The surface covered by the binder lay on a probable Brix domain-containing ribosomal biogenesis protein from Thermoproteota. It comprised short helical stretches, the loop between them and an adjacent strand, with valine-rich patches bordered by charged side chains. All structures and outcomes described here were computed, and none was measured in an assay.

Target sequence: MGKTIVTTSHRPTPRTRSLLKDLVAIIPNSIRITRGKATLELLALEALDIGADRILVIRNWKGNPRYIDLYMVTPLSRGATKICTLILCGYKLTREGTKKNPARQPSALIIPVSTVVSAKIPEELMECLVQCLRAQVSSDEEICTEAENVLIVDVSERRSNVFEVSFRDCKGDRYGPVLRVCGAKMVSTGQG

Starting binder sequence: MTQEEKDKASMRHSVKILRKYAPGLTREDYVKLFKEFFPPEIVDDLVDIFMAEDAIERALENN

Predicted structure:
Amino acid sequence: MGKTIVTTSHRPTPRTRSLLKDLVAIIPNSIRITRGKATLELLALEALDIGADRILVIRNWKGNPRYIDLYMVTPLSRGATKICTLILCGYKLTREGTKKNPARQPSALIIPVSTVVSAKIPEELMECLVQCLRAQVSSDEEICTEAENVLIVDVSERRSNVFEVSFRDCKGDRYGPVLRVCGAKMVSTGQG
Amino acid sequence: MTQEEKDKASMRHSVKILRKYAPGLTREDYVKLFKEFFPPEIVDDLVDIFMAEDAIERALENN
């Protein structure tokens, strides 16, 4: 499985940089790369060099992180192909809520089957979220049986079409940032 | 839309997502899941219908 580059748009604010660090702490096999002046094309070349097949770009709007773009990179493409955008209508940085990131990056993020059903996540949002987080879906009784370094993704609807996404370990302790997602836009939905 | 129609639409949606992202779930897993939301006398039929509907949609999308 390829690495995920996590970076920002150009000229990120301090809060956007903080969210980037918090996300890298919880997304499996991810690394932080400082955007600087790099174009997306240069990031795609760097991805190929280090064995990354995904790029997440956190964009700010009016001083706050508001969008997370997912791009895929393959040896056959010469650039990054945009897959989707998650739309944030709220967030809490780790230091503002859970107060801790995991000691080491988890090997997997798992969404329980019960969460998929109870949260009633719109299909487009679910697809973009799973792809951005590289999450897996497993039946509730199979979670934490052999997985020693996993976080469970909790998703709940806080109000109409606003979904809160948070992370906990198998003991129930919470880690990382909290995201409030209110939409997703898939770019190439007809091609699958 | 009636509440029954809304509940069925929501479960169709969940089946589509689960079939894509948790393909290892068995029919028995779906029966247990559906029993939490629907009267037991219709559960087996609904599971069969919703899984068949999803399979047709996936076939049409993948051409």

The binder had 63 residues in three helices, so every residue numbered above 100 belongs to the target. All substitutions were in the binder. Each mutant was made from, and compared with, the best design so far, termed the baseline.

## Positions 17 and 37

The first mutant carried valine in place of Ile17, which lay against target Val116 and Met126, and tyrosine in place of Phe37, which met Val117. The pair was predicted to be tolerated, and the baseline was unchanged. Both new residues kept these partners, suggesting room for modest changes in size.

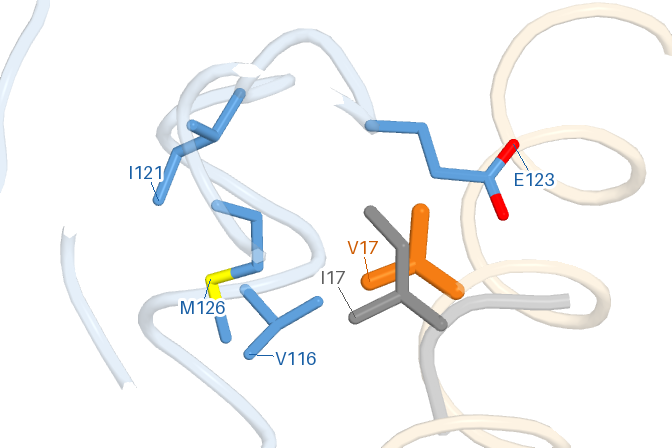
Valine in place of Ile17 near target Val116, Ile121, Glu123 and Met126, with the old side chain gray, the new one orange and the target blue. The close-ups each come from a single predicted structure, whose polar contacts are dashed; the text counts only contacts that most of the models share.

## Position 13

Tyrosine was put in place of His13, a first-helix residue that hydrogen-bonded to the backbone of target Ile121 and touched Pro122 and Glu123. This mutant ranked far better and became the baseline. Tyr13 hydrogen-bonded to the backbone of both Ile121 and Glu123 and rested against Ile121, Pro122 and Glu123. Its longer, hydroxyl-tipped ring probably suited the loop's exposed backbone.

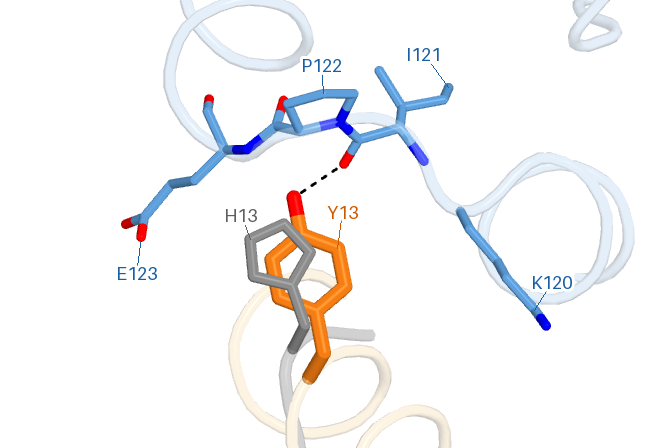
Tyrosine in place of His13, with target Lys120 to Glu123.

## Positions 37 and 38

This mutant combined tyrosine in place of Phe37, which now covered target Ser114, Val117 and Ser118, with serine in place of Phe38, a loop residue against Val117. The calculation strongly disfavored it. The binder shifted, Tyr37 retained only Val117, Ser38 had no lasting partner, and Tyr13 lost its bond to Ile121. As Tyr37 had been tolerated earlier, removal of the Phe38 ring was the likelier cause, though it was not tested alone.

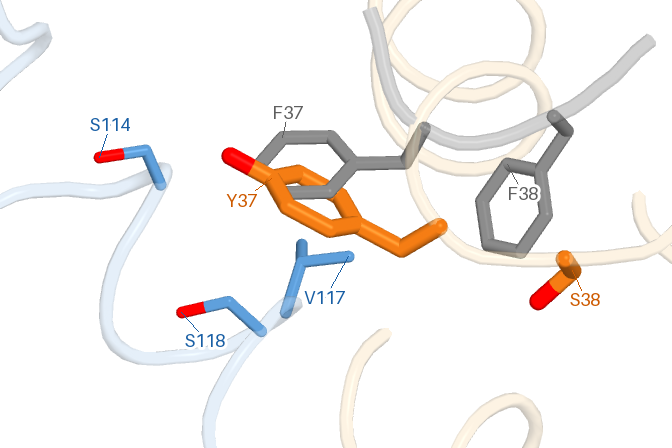
Tyrosine in place of Phe37 and serine in place of Phe38, with target Ser114, Val117 and Ser118.

## Position 13 revisited

Isoleucine was tested in place of Tyr13, the residue bonded to the target loop. It ranked worse. Ile13 touched only Glu123, and new contacts elsewhere, including a salt bridge from binder Asp7 to target Lys120, did not compensate. A purely hydrocarbon side chain cannot form hydrogen bonds, which probably explained the loss.

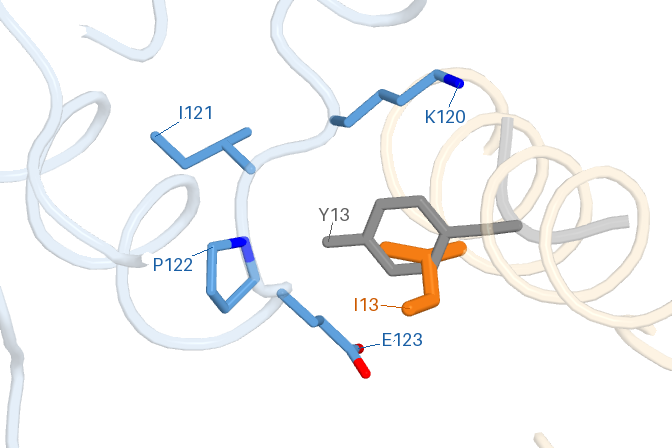
Isoleucine in place of Tyr13, with target Lys120 to Glu123.

## Positions 14 and 60

Histidine in place of Ser14, which only grazed target Val116 and Val117, was paired with alanine in place of Leu60, a third-helix residue off the interface. The combination was predicted to be advantageous and was carried forward. His14 lay against both valines and hydrogen-bonded to the Val116 backbone. It plausibly filled space that serine left empty, although a contribution from Ala60 could not be excluded.

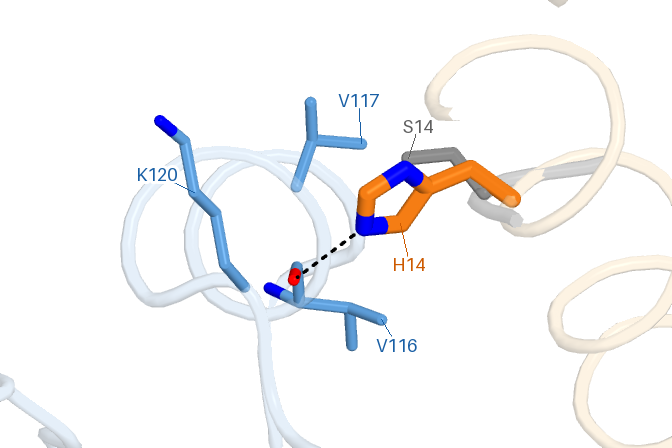
Histidine in place of Ser14, with target Val116, Val117 and Lys120.

## Positions 36 and 49

Glutamine in place of Glu36 and glutamate in place of Ile49 altered two positions without persistent target contacts. The mutant ranked about level with the baseline, which was retained. Neither new side chain engaged the target, consistent with the neutral result.

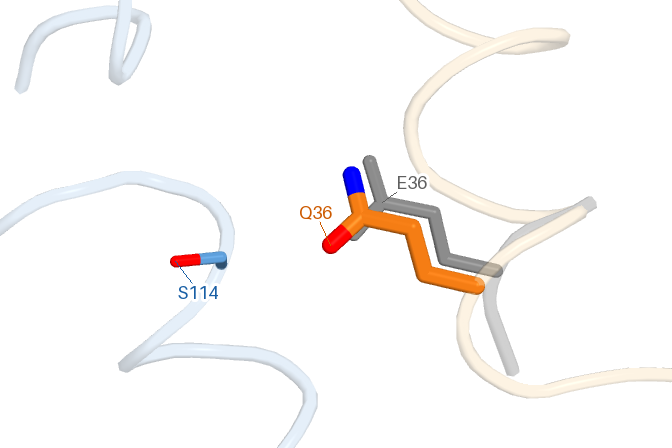
Glutamine in place of Glu36, with target Ser114.

## Positions 13, 14 and 33

Isoleucine in place of both Tyr13 and His14, the residues bonded to the target backbone, accompanied methionine in place of Leu33, which contacted Val113, Ser114 and Val117. Together they were predicted to be highly damaging. Ile13 reached only Glu123, Ile14 only Val117, and Met33 lost Ser114. The missing backbone bonds offered a likely explanation, in keeping with the earlier result for Ile13.

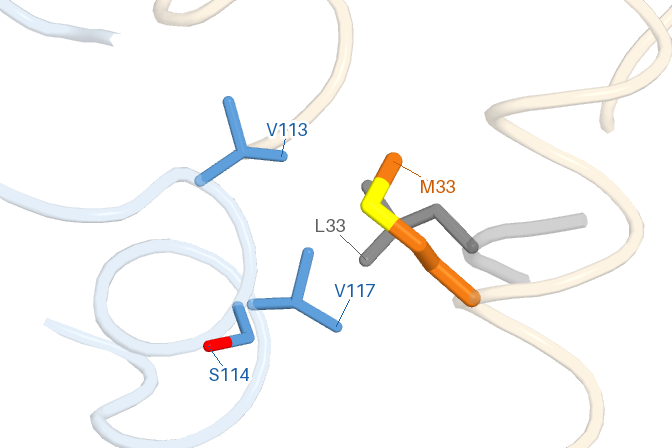
Methionine in place of Leu33, with target Val113, Ser114 and Val117.

## Positions 14, 18 and 25

The next mutant had leucine in place of His14, phenylalanine in place of Leu18 and glutamate in place of Leu25. His14 had bonded to target Val116, Leu18 had touched Val113 and Val116, and Leu25 had met Val113. It ranked far worse, and no reliable binding mode emerged. A lost hydrogen bond, crowding, or a charge beside valine could each have contributed.

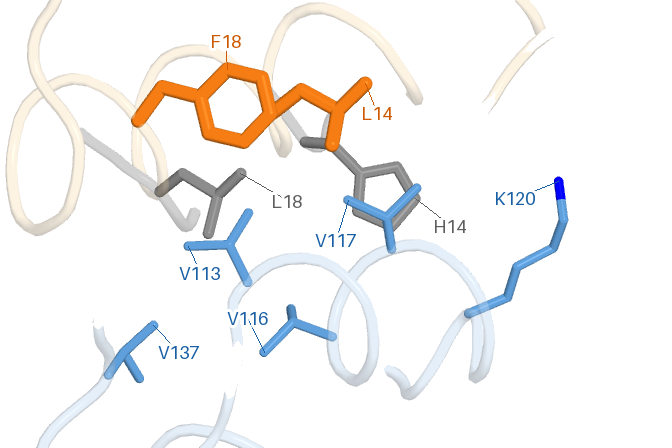
Phenylalanine in place of Leu18 and leucine in place of His14, with target Val113, Val116, Val117, Lys120 and Val137.

## Positions 13, 16 and 33

Lysine in place of Tyr13, glutamine in place of Lys16 and isoleucine in place of Leu33 were introduced together. The original residues had respectively bonded to the target loop, formed a salt bridge with Glu123 and covered Val113, Ser114 and Val117. The calculation heavily disfavored this mutant and could not place it with confidence. Loss of the tyrosine was a plausible cause, but was not separable from the other changes.

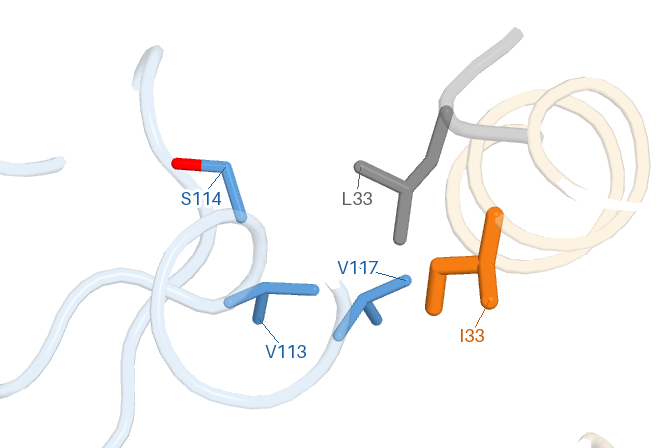
Isoleucine in place of Leu33, with target Val113, Ser114 and Val117.

## Positions 16, 25 and 37

Arginine in place of Lys16, valine in place of Leu25 and tyrosine in place of Phe37 affected contacts with target Glu123, Val113 and the Ser114 to Ser118 stretch, respectively. The mutant ranked far below the baseline. Arg16 preserved the salt bridge, but Val25 only brushed Val113 and Ser139, and Tyr37 lost Ser114. Looser packing may have been responsible.

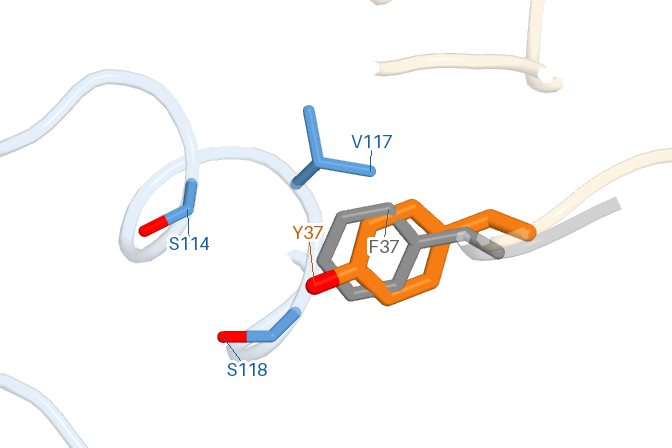
Tyrosine in place of Phe37, with target Ser114, Val117 and Ser118.

## Position 8

Glutamate was placed alone in place of Lys8, a first-helix residue with no stable target partner. The substitution was predicted to be severely damaging. Glu8 had no partner either, so the contacts did not explain the result. The charge reversal may have affected the binder's own helix or longer-range electrostatics.

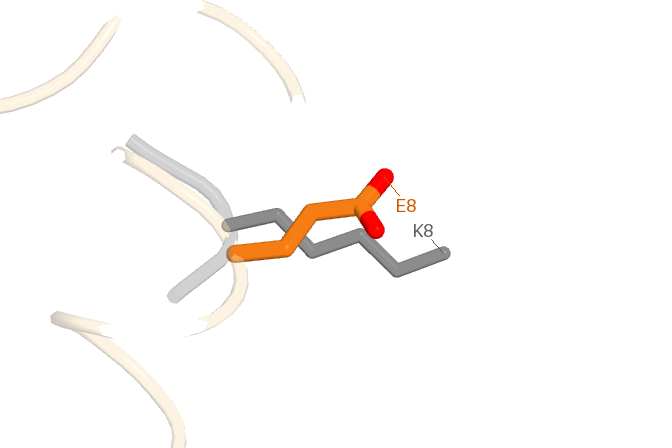
Glutamate in place of Lys8, with no target residue close enough to be drawn.

## Position 17

Leucine was examined in place of Ile17, which by then touched only target Glu123. It was predicted to be tolerated and did not displace the baseline. Leu17 also reached Met126, but the two similarly sized side chains appeared to serve about equally well.

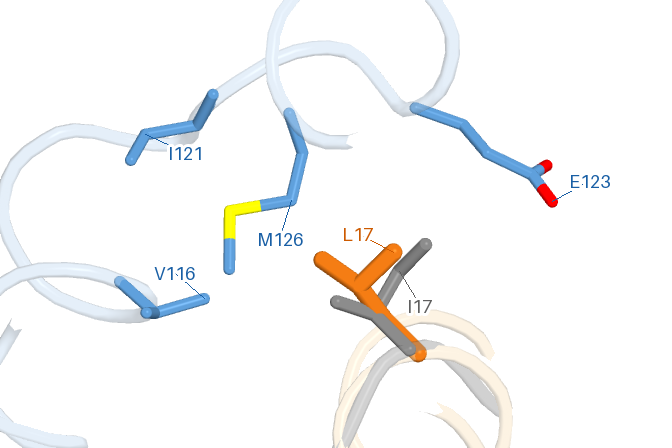
Leucine in place of Ile17, with target Val116, Ile121, Glu123 and Met126.

## Positions 22 and 37

Lysine in place of Ala22, a loop residue against target Val137, was combined with isoleucine in place of Phe37, which spanned Ser114, Val117 and Ser118. The pair ranked far worse, leaving the binder's position uncertain. Lysine may have been too long and polar beside Val137, or isoleucine too compact to replace the ring.

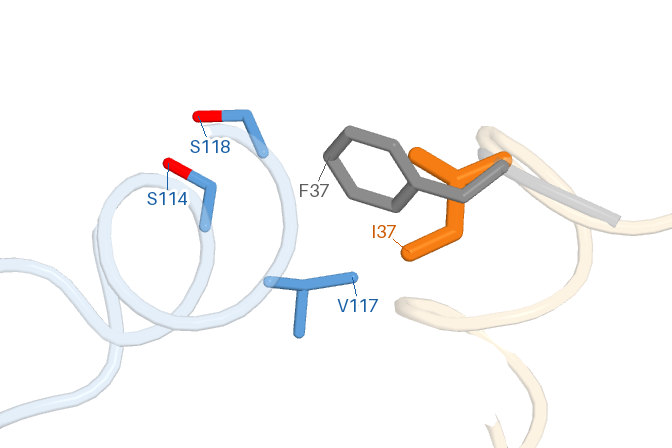
Isoleucine in place of Phe37, overlaid on the baseline's pose, with target Ser114, Val117 and Ser118.

## Positions 13 and 29

This mutant had methionine in place of Tyr13, the partner of the target loop, and asparagine in place of Asp29, which made no consistent contact. It was strongly disfavored by the calculation, and no dependable complex was obtained. Methionine lacks both ring and hydroxyl, so position 13 was again the likelier cause.

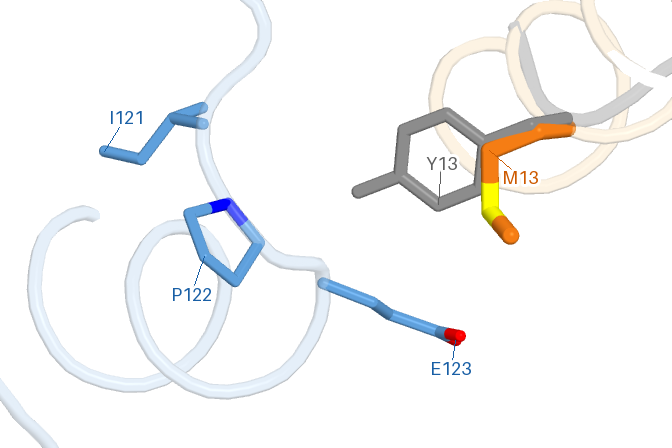
Methionine in place of Tyr13, with target Ile121, Pro122 and Glu123.

## Positions 17, 30 and 58

Leucine in place of Ile17, beside target Glu123, was joined by phenylalanine in place of Tyr30 and glutamine in place of Arg58, both off the interface. The calculation favored this mutant, and all three substitutions entered the baseline. Leu17 again added Met126, while Phe30 and Gln58 stayed clear of the target. Since Leu17 alone had been neutral, the gain presumably involved the other substitutions, for reasons the contacts did not reveal.

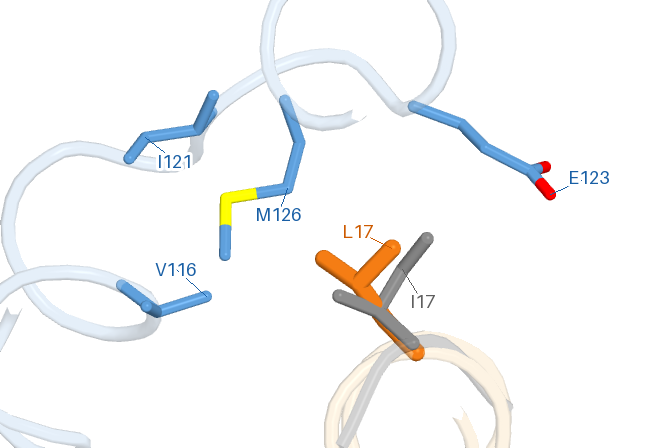
Leucine in place of Ile17, with target Val116, Ile121, Glu123 and Met126.

## Positions 17 and 18

Tyrosine was introduced in place of both Leu17, which met target Glu123 and Met126, and Leu18, which met Val113 and Val116. The change was predicted to be very damaging, and it yielded no trustworthy pose. Adjacent bulky rings probably exceeded the space available, although neither was tested separately.

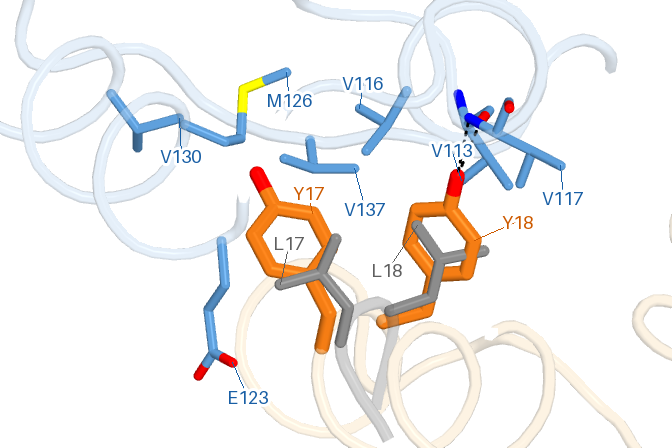
Tyrosine in place of Leu17 and Leu18, with target Val113, Val116, Val117, Glu123, Met126, Val130 and Val137.

## Positions 36 and 56

Glutamine in place of Glu36 was paired with alanine in place of Ile56; neither original residue had a lasting target contact. The mutant ranked better and was adopted as the baseline. Gln36 lightly brushed target Ser114, Ala56 remained off the interface, and Tyr13 no longer pressed against Glu123. These small changes did not account for the gain.

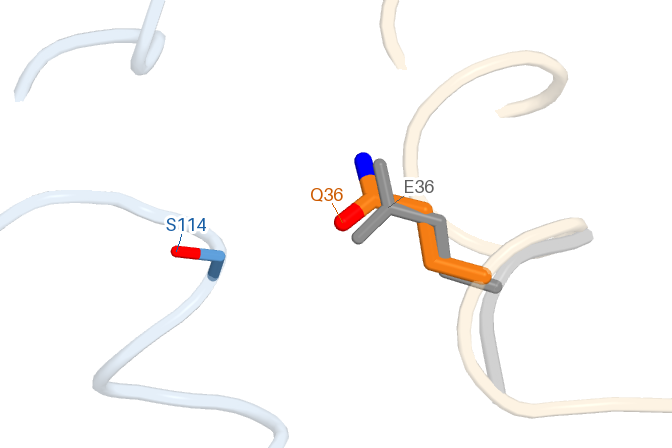
Glutamine in place of Glu36, with target Ser114.

## Position 21

Lysine was put in place of Tyr21, which covered target Met126, Glu127, Val130 and Val137 and hydrogen-bonded to Glu127. The calculation strongly disfavored it. Lys21 formed a salt bridge with Glu127 and still touched Val137, but lost Met126 and Val130, while binder Lys20 lost its own bridge to Glu127. The new charge pair apparently could not replace the ring's broad hydrophobic contact.

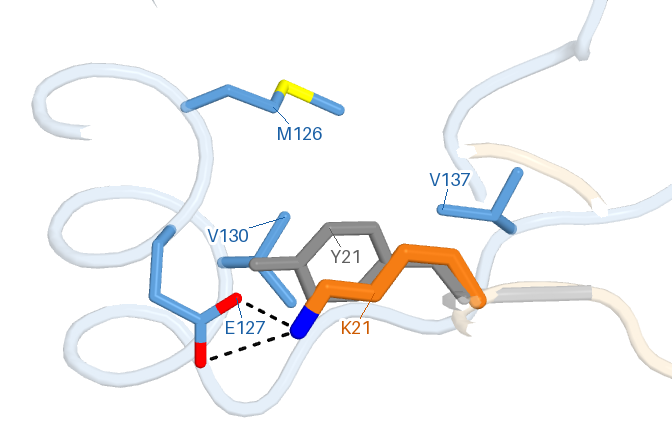
Lysine in place of Tyr21, with target Met126, Glu127, Val130 and Val137.

## Requirements of the target

The best design ranked far better than the start and had a confidently predicted interface. It carried Tyr13, His14, Leu17, Phe30, Gln36, Ala56, Gln58 and Ala60.

Final binder sequence: MTQEEKDKASMRYHVKLLRKYAPGLTREDFVKLFKQFFPPEIVDDLVDIFMAEDAAEQAAENN

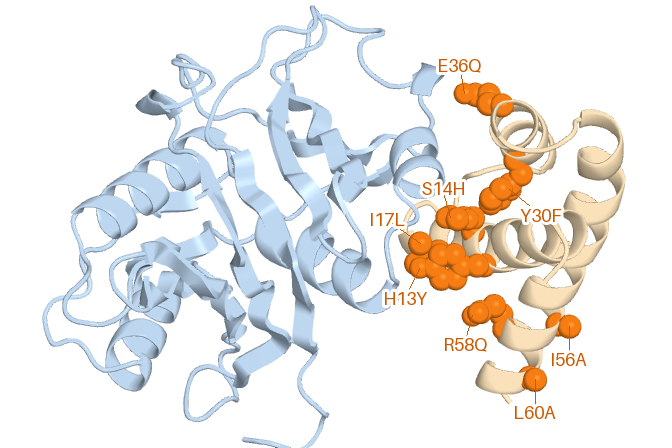
The final complex, with the target pale blue, the binder pale orange and side chains differing from the start as orange spheres.

The clearest predicted preferences, each isolated by single substitutions, were for tyrosine at binder position 13, bonding to the backbone of target Ile121 and Glu123, and at position 21, spanning Met126, Glu127, Val130 and Val137. Position 17 accepted medium-sized aliphatic residues.

With less certainty, the predictions favored covering target Val113, Val116 and Val117 with His14, leucines at 18, 25 and 33, and phenylalanines at 37 and 38, and keeping Ala22 against Val137. His14 retained its valine contacts in the final model, though not its hydrogen bond. At the acidic rim, binder Lys20 paired with Glu123 and Glu127, and Lys32 with Glu141, although Asp29 lay close to that same negative charge.

The predictions argued against losing either tyrosine or reversing the charge of Lys8. On the evidence of combined substitutions only, they also disfavored bulky rings at position 18, charges at 22 or 25, and a small polar residue at 38.